Redesigning a nanobody against NADPH-dependent 7-cyano-7-deazaguanine reductase

The target is NADPH-dependent 7-cyano-7-deazaguanine reductase from Pseudomonadota: MPPLKKSILETFTNPAPSRNYFINMEIPEFTSLCPLTGQPDFATFKLVYVPDKLCVELKSLKLYMWSYRNKKAFHEKLTNKILDDIARVSKPKFIRLKGRFFVRGGIFTTITTEKKAKNWNPEEYIHVPSVEDGRSYVD

The starting nanobody, numbered sequentially like the target: QVQLQESGGGLVEAGGSLRLSCLGSGLFSSVAIIGWFRQAPGKEREFVASIGLLSGLTNYADSVKGRFTISRDNAKNTVYLQMSSLKPEDTAVYYCAGFLRSAREVWGQGTQVTVSS

Backbone model:
Amino acid sequence: MPPLKKSILETFTNPAPSRNYFINMEIPEFTSLCPLTGQPDFATFKLVYVPDKLCVELKSLKLYMWSYRNKKAFHEKLTNKILDDIARVSKPKFIRLKGRFFVRGGIFTTITTEKKAKNWNPEEYIHVPSVEDGRSYVD
Amino acid sequence: QVQLQESGGGLVEAGGSLRLSCLGSGLFSSVAIIGWFRQAPGKEREFVASIGLLSGLTNYADSVKGRFTISRDNAKNTVYLQMSSLKPEDTAVYYCAGFLRSAREVWGQGTQVTVSS
Repeated sequence: MPPLKKSILETFTNPAPSRNYFINMEIPEFTSLCPLTGQPDFATFKLVYVPDKLCVELKSLKLYMWSYRNKKAFHEKLTNKILDDIARVSKPKFIRLKGRFFVRGGIFTTITTEKKAKNWNPEEYIHVPSVEDGRSYVD
Repeated sequence: QVQLQESGGGLVEAGGSLRLSCLGSGLFSSVAIIGWFRQAPGKEREFVASIGLLSGLTNYADSVKGRFTISRDNAKNTVYLQMSSLKPEDTAVYYCAGFLRSAREVWGQGTQVTVSS
């Protein structure tokens, strides 16, 4: 199925623009293809962002992430592209994406990437949690 | 802990069908994706099919598309691989693998599938 004419990612107006708050999302069923072998690479992504004017619409994010299931990509390029695409449409105050990729050749790969607005100052009001600081610690 | 147990392997003639089962036990709710892999003697383990337990979305290796179907029964903690139009090239040990939300994986012990010509 070809992608939509414009970006799959959709947004809606932030209902609480006067305060800073975190939106945390887990994407546990990520799949893409290994560029060398063509076989699936599986991953879990965790996304955290502080919205400015826009929030990312959940169904569109799910479809966007699922669109990678037949795409060949290196993990580093993929993780950064996903961050950039989400940041471009939602223009958050802060965004971080962490991908945990399943074992390939005995090496575990975790890639964390982030972006912040020029005027974002978390020291006064918000500590942005790491994915390990969340309550969703898994086995 | 999650444990996986394959069953349903055996000897079958070319053109025939088999259904493999992958039964999960323990903390199966921690599993995000179940995949089937196979390994023929002297060869590298290769991907066959996968299914997302929440989404139901599937992926298939090109070599099995149109012949194999992966499905899930979440109530029974079981994933199935329906294999049809079997070829001697499908002969292998078939492994079920679970890919957990924690980005850890678990593997079953494997079940032998032998396709005679």

Every structure and every statement about binding here comes from computation, not experiment.

What does A32I+L54I+F99I, one change in each CDR, do to the starting nanobody?

Prediction: The effect is negative. The binder's I32 still rests on target P28, I54 keeps its backbone hydrogen bond to target E29, and I99 meets target F42 and F102 as F99 did. Nearby, binder R101 lets go of P28, while binder N59 gains a hydrogen bond to target N70. These modest shifts single out no culprit, and the starting design stays.

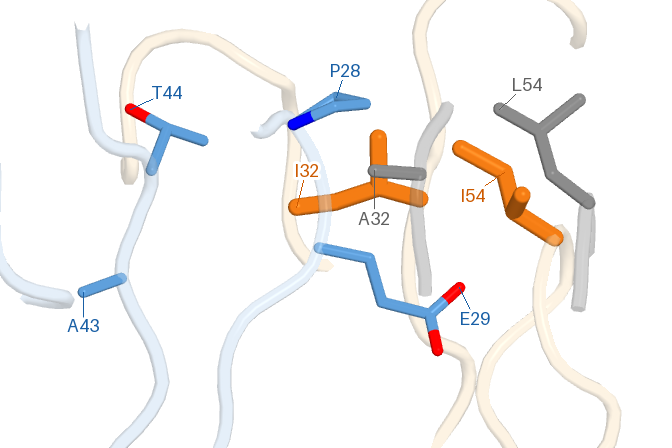
L54I and A32I near target P28 and E29, with old side chains in gray, new ones in orange and target residues in blue. In every panel, a dashed line is a polar contact in that particular model; the description keeps to bonds found in a majority of the models.

How does L53F+S55H+R104S fare?

Prediction: It is strongly deleterious, and no reliable complex emerges. In the starting design, binder L53 and S55 hydrogen bond to target E29, S55 also touches target W66, and binder R104 holds target D139. Larger rings may crowd CDR2 against E29, but the three changes cannot be separated.

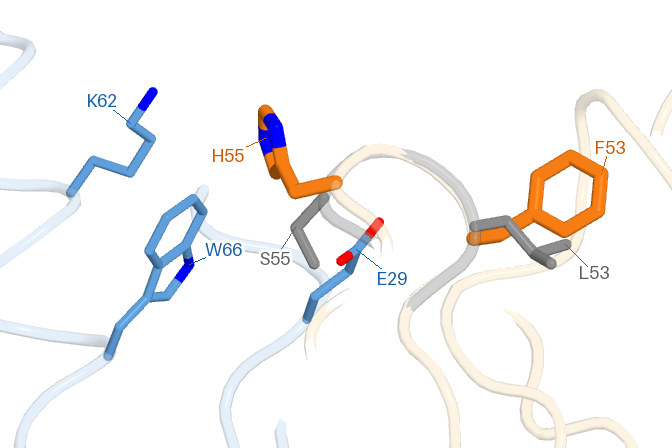
S55H and L53F with target E29, K62 and W66.

What about G52D, in CDR2?

Prediction: This is a large loss, with no dependable binding mode. The binder's G52 only grazes target E29. Aspartate probably adds both bulk and negative charge where there is little room for either.

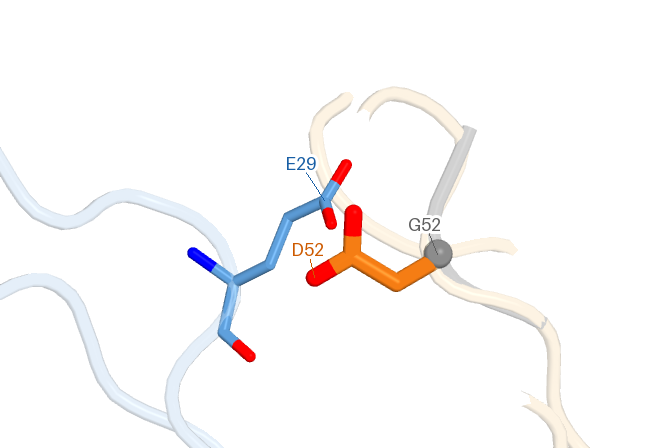
G52D laid onto the earlier design's pose, beside target E29.

What happens with I33K, in CDR1?

Prediction: The change is damaging. Binder I33 lies against target E29 and F42. Lysine keeps those contacts and adds hydrogen bonds to target T31 and the E29 backbone, though binder T58 loses its bond to target R69. The new bonds may not repay the cost of partly burying a charge beside an aromatic ring.

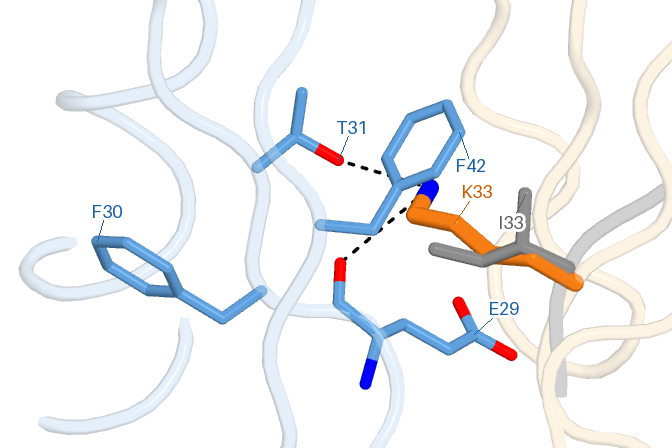
I33K among target E29, F30, T31 and F42.

How does the complex respond to L54V+T58S+F99L?

Prediction: It is greatly destabilized, leaving the nanobody without a clear placement. Each substitution looks conservative, but together they alter the binder's contacts with target E29 (through L54), R69 (through T58), and F42 and F102 (through F99). Which matters most is unknown.

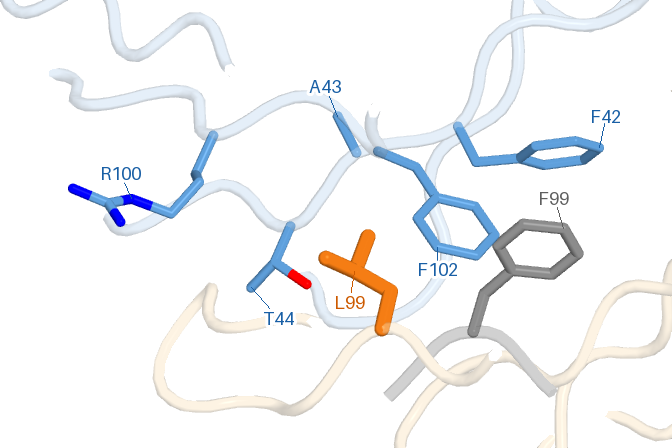
F99L with target F42, R100 and F102.

What is the effect of L54G+T58D+A103T?

Prediction: It is a loss. Binder positions 54 and 58 keep their backbone hydrogen bonds, but glycine has no side chain to lay against target E29. In CDR3, T103 gains a hydrogen bond to target R100 and gives up alanine's contact with target F102. The lost packing may outweigh the added bond.

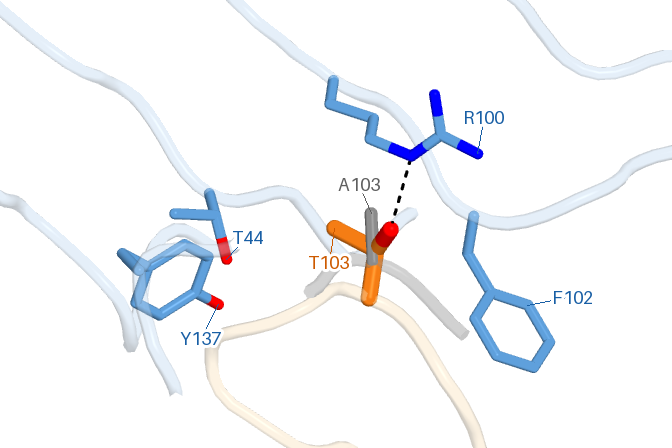
A103T near target R100 and F102.

Where does I33T+L54A leave things?

Prediction: The pair is tolerated, with about the same result as the start. Binder T33 still touches target F42, and A54 retains the backbone bond to target E29. Neither packs against E29 any longer, which suggests that this nonpolar contact is dispensable. The starting nanobody remains the best design so far.

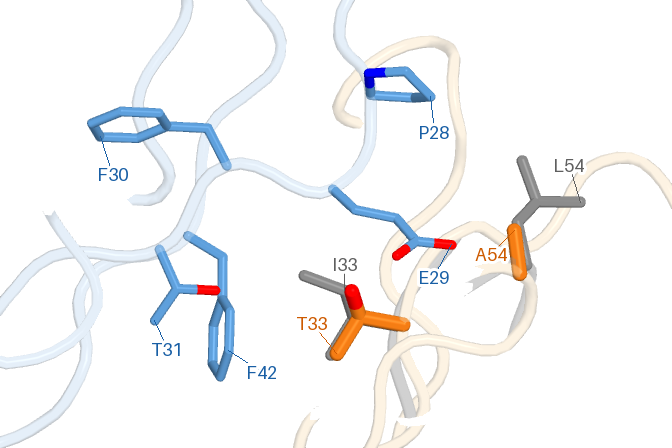
I33T and L54A around target E29 and F42.

What does L57I do in CDR2?

Prediction: It destabilizes the complex. Binder L57 spans W66 and R69 on a target helix, whereas isoleucine reaches only W66. Binder T58 also loses its backbone bond to R69, and binder S102 leaves target V138. Branching closer to the backbone seems a poorer fit here.

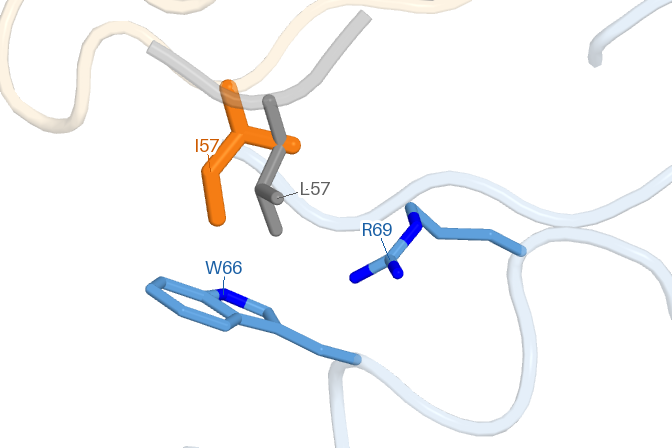
L57I beside target W66 and R69.

How does N59E, also in CDR2, turn out?

Prediction: The effect is negative. Binder N59 hydrogen bonds to the backbone of target R69, while glutamate instead packs against R69 and forms a salt bridge. Glutamate cannot donate a hydrogen bond, and an exposed ion pair may be a poor replacement.

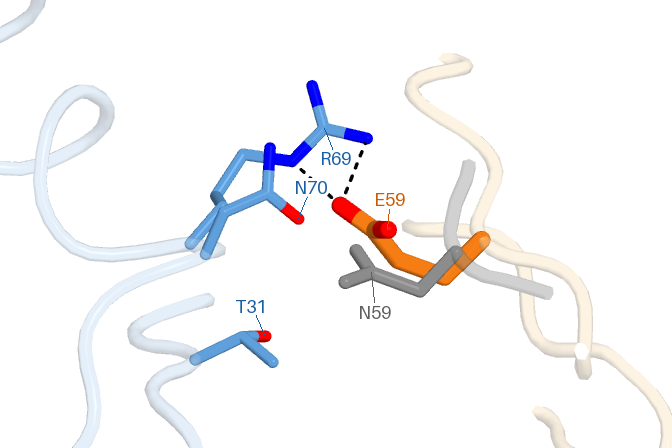
N59E with target T31, R69 and N70.

What about S55D?

Prediction: It is highly damaging, and the model finds no convincing complex. Binder S55 hydrogen bonds to target E29 through both backbone and side chain, and sits against target W66. Aspartate probably replaces a helpful hydroxyl with a charge that repels E29.

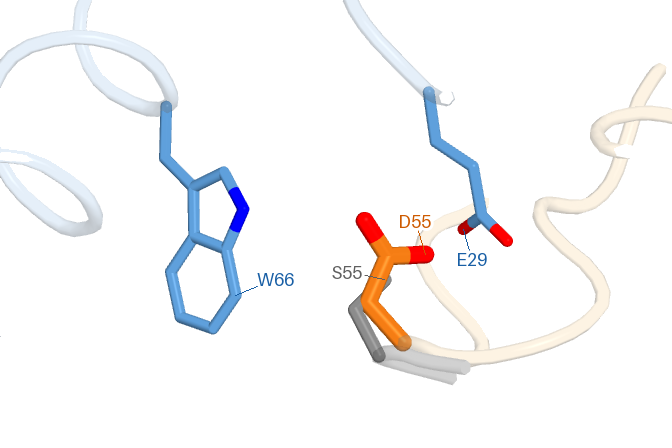
S55D near target E29 and W66.

And L54E, one position earlier?

Prediction: This is a large gain. Binder L54 contacted only target E29. Glutamate keeps that backbone bond, forms a salt bridge with target K62 and packs against target W66, which appears to outweigh having the like charge of E29 nearby. Binder A32 now touches E29 too, although binder L53, R101 and S102 shed contacts. The L54E variant becomes the best design so far.

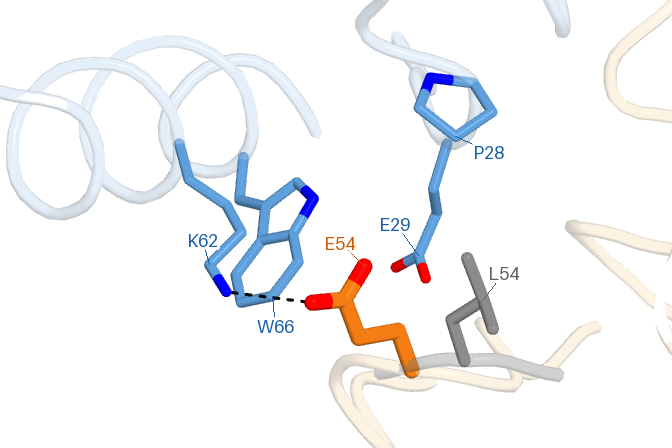
L54E with target E29, K62 and W66.

With E54 in place, what does S30R+L53M+L57Y do?

Prediction: The combination is strongly deleterious. Binder R30 finds no steady partner, M53 makes a backbone bond to target E29, and Y57 rests on target R69 as leucine did. Meanwhile binder T58 and N59 lose their hydrogen bonds to R69, so a looser hold on that residue may explain the loss.

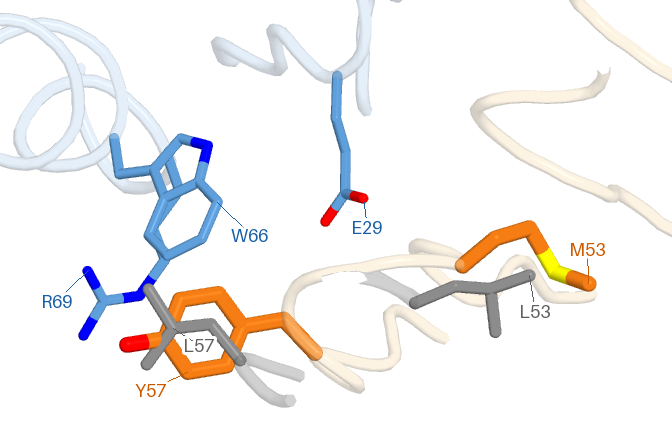
L57Y and L53M with target E29, W66 and R69.

How does E54Q+F99Q+E105M compare?

Prediction: It greatly destabilizes the complex, and no trustworthy arrangement is found. Glutamine at binder position 54 cannot form the salt bridge to target K62, and at 99 it removes a ring from target F42 and F102. Binder position 105 also borders F102, so the blame cannot be assigned to one change.

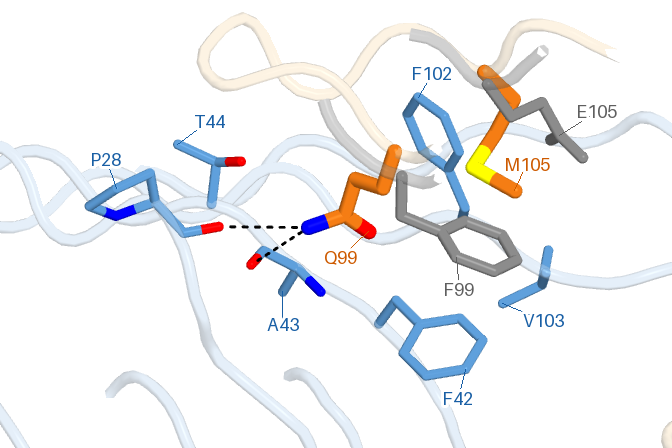
F99Q and E105M near target F42 and F102.

What happens with E54G alone?

Prediction: The loss is large. The binder's backbone bond to target E29 survives, but the salt bridge to K62 and the packing on W66 vanish. Binder A32 and L57 also slip from target E29 and R69, respectively. This single change suggests that the advantage of E54 lies in its side chain.

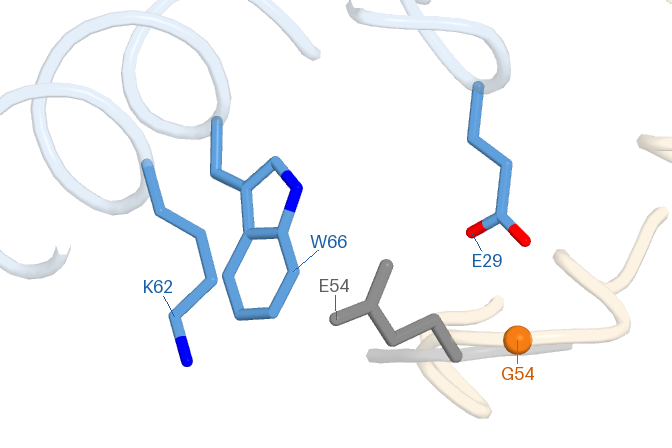
E54G with target E29, K62 and W66.

What does S50N+L57Y+T58D bring?

Prediction: The effect is strongly negative. Binder N50 stays on target F42, but Y57 lies on target W66 instead of R69, and D58 loses the backbone bond to R69. Binder E54 also parts from target K62 and W66. New backbone bonds elsewhere apparently cannot make up for this, and L54E alone remains the best design so far.

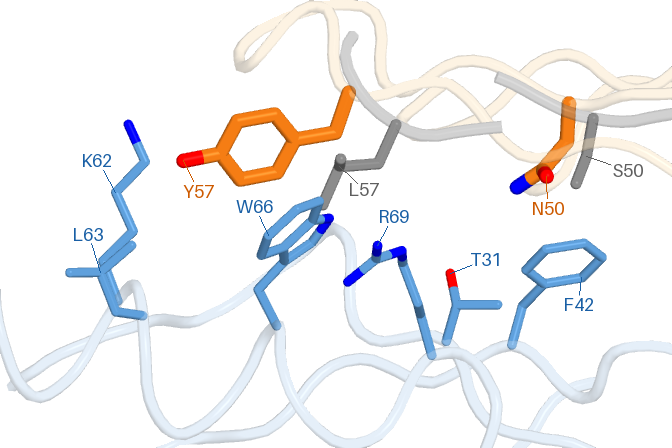
L57Y and S50N with target F42, W66 and R69.

How does S30R+L57Y+N59H fare?

Prediction: It is advantageous. Binder H59 keeps asparagine's hydrogen bonds to target N70 and the R69 backbone, and adds packing against target T31, P40 and R69. Binder Y57 covers both W66 and R69, and R30 reaches target V138, though T58 loses its bond to R69. S30R and L57Y fared badly alongside L53M, which points to adding H59, keeping L53, or both. All three changes carry forward into the best design so far.

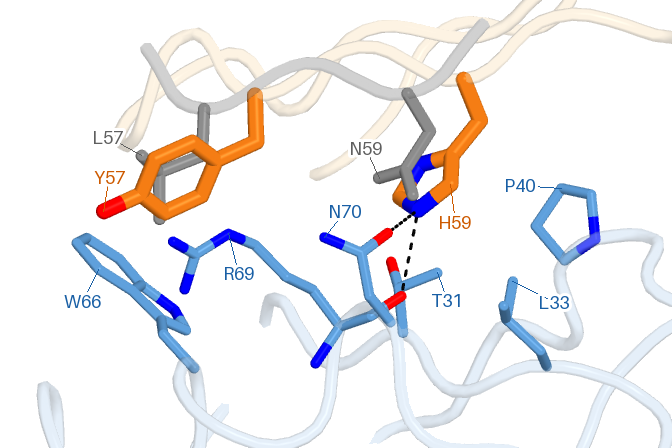
N59H and L57Y among target T31, P40, W66, R69 and N70.

What follows from R30G+A32L+L100V?

Prediction: The set is highly damaging. Binder G30 loses target V138, and L32 touches target P28 but no longer E29. In CDR3, binder positions 100, 102 and 104 all release target D139, and E105 leaves target F102. Binder R101 gains a salt bridge to target E26, but this seems too little to offset the wider retreat. None of these changes is kept.

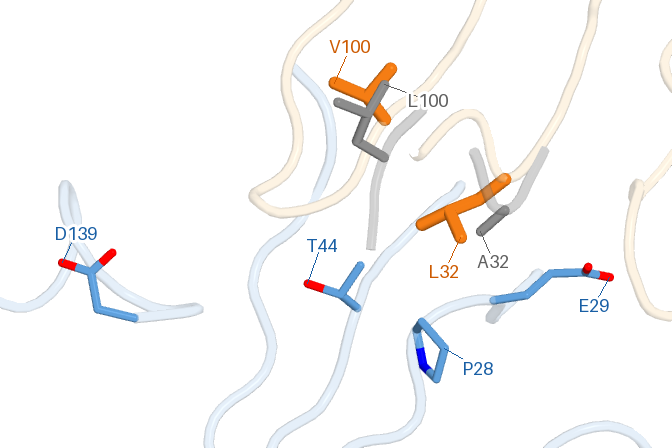
A32L and L100V with target P28, E29 and D139.

What about R30N+E105M?

Prediction: The pair is beneficial. Binder N30 gives up the contact with target V138, so that contact appears inessential. Binder M105 packs on target F102 as glutamate did, and binder S102 gains a backbone bond to target R100. Nonpolar methionine plausibly suits the aromatic ring better, although it also appeared in an earlier losing combination and is never tested alone. Both changes are kept.

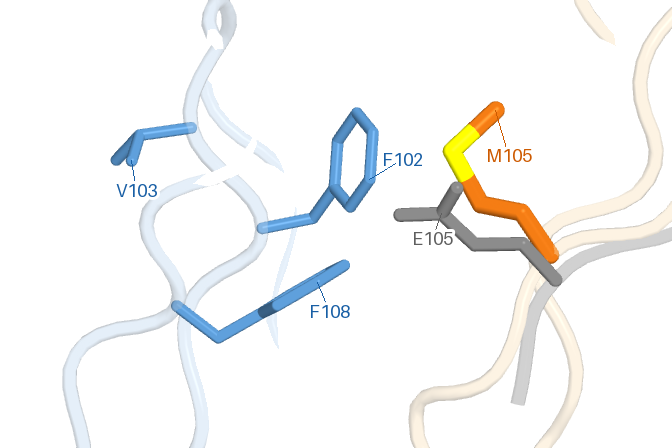
E105M near target F102, V103 and F108.

The best design overall carries S30N+L54E+L57Y+N59H+E105M. It is predicted to be a large gain over the start, with a confidently modelled interface.

Its sequence: QVQLQESGGGLVEAGGSLRLSCLGSGLFSNVAIIGWFRQAPGKEREFVASIGLESGYTHYADSVKGRFTISRDNAKNTVYLQMSSLKPEDTAVYYCAGFLRSARMVWGQGTQVTVSS

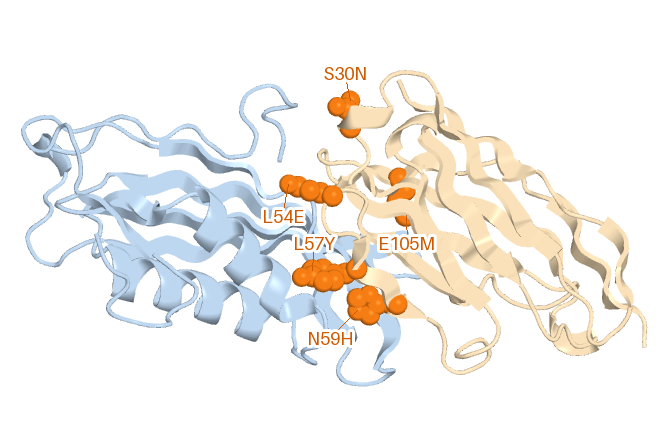
The whole final complex, with the target in pale blue, the binder in pale orange and side chains that differ from the start as orange spheres.

The predictions favor a binder whose CDR2 grips the target's E29 loop and the helix bearing K62, W66 and R69. The clearest preference is glutamate at binder position 54, long enough to reach K62 and lie on W66. Around it, they favor keeping G52 and the hydrogen-bonding S55, since aspartate at either position, close to target E29, is strongly deleterious. Binder position 57 does well with leucine or, in the right combination, tyrosine, ideally covering both W66 and R69. Position 59 favors a hydrogen bond donor for the R69 backbone, with histidine adding contact with target T31 and P40.

Against the target's aromatic F42 and F102, the predictions favor uncharged side chains: isoleucine at binder position 33, where threonine is tolerated in one pairing, phenylalanine at 99 and probably methionine at 105. The evidence for 99 and 105 comes only from combined changes. They disfavor K33, I57 and E59 in the binder, and show that an added hydrogen bond or salt bridge is no guarantee of a predicted gain.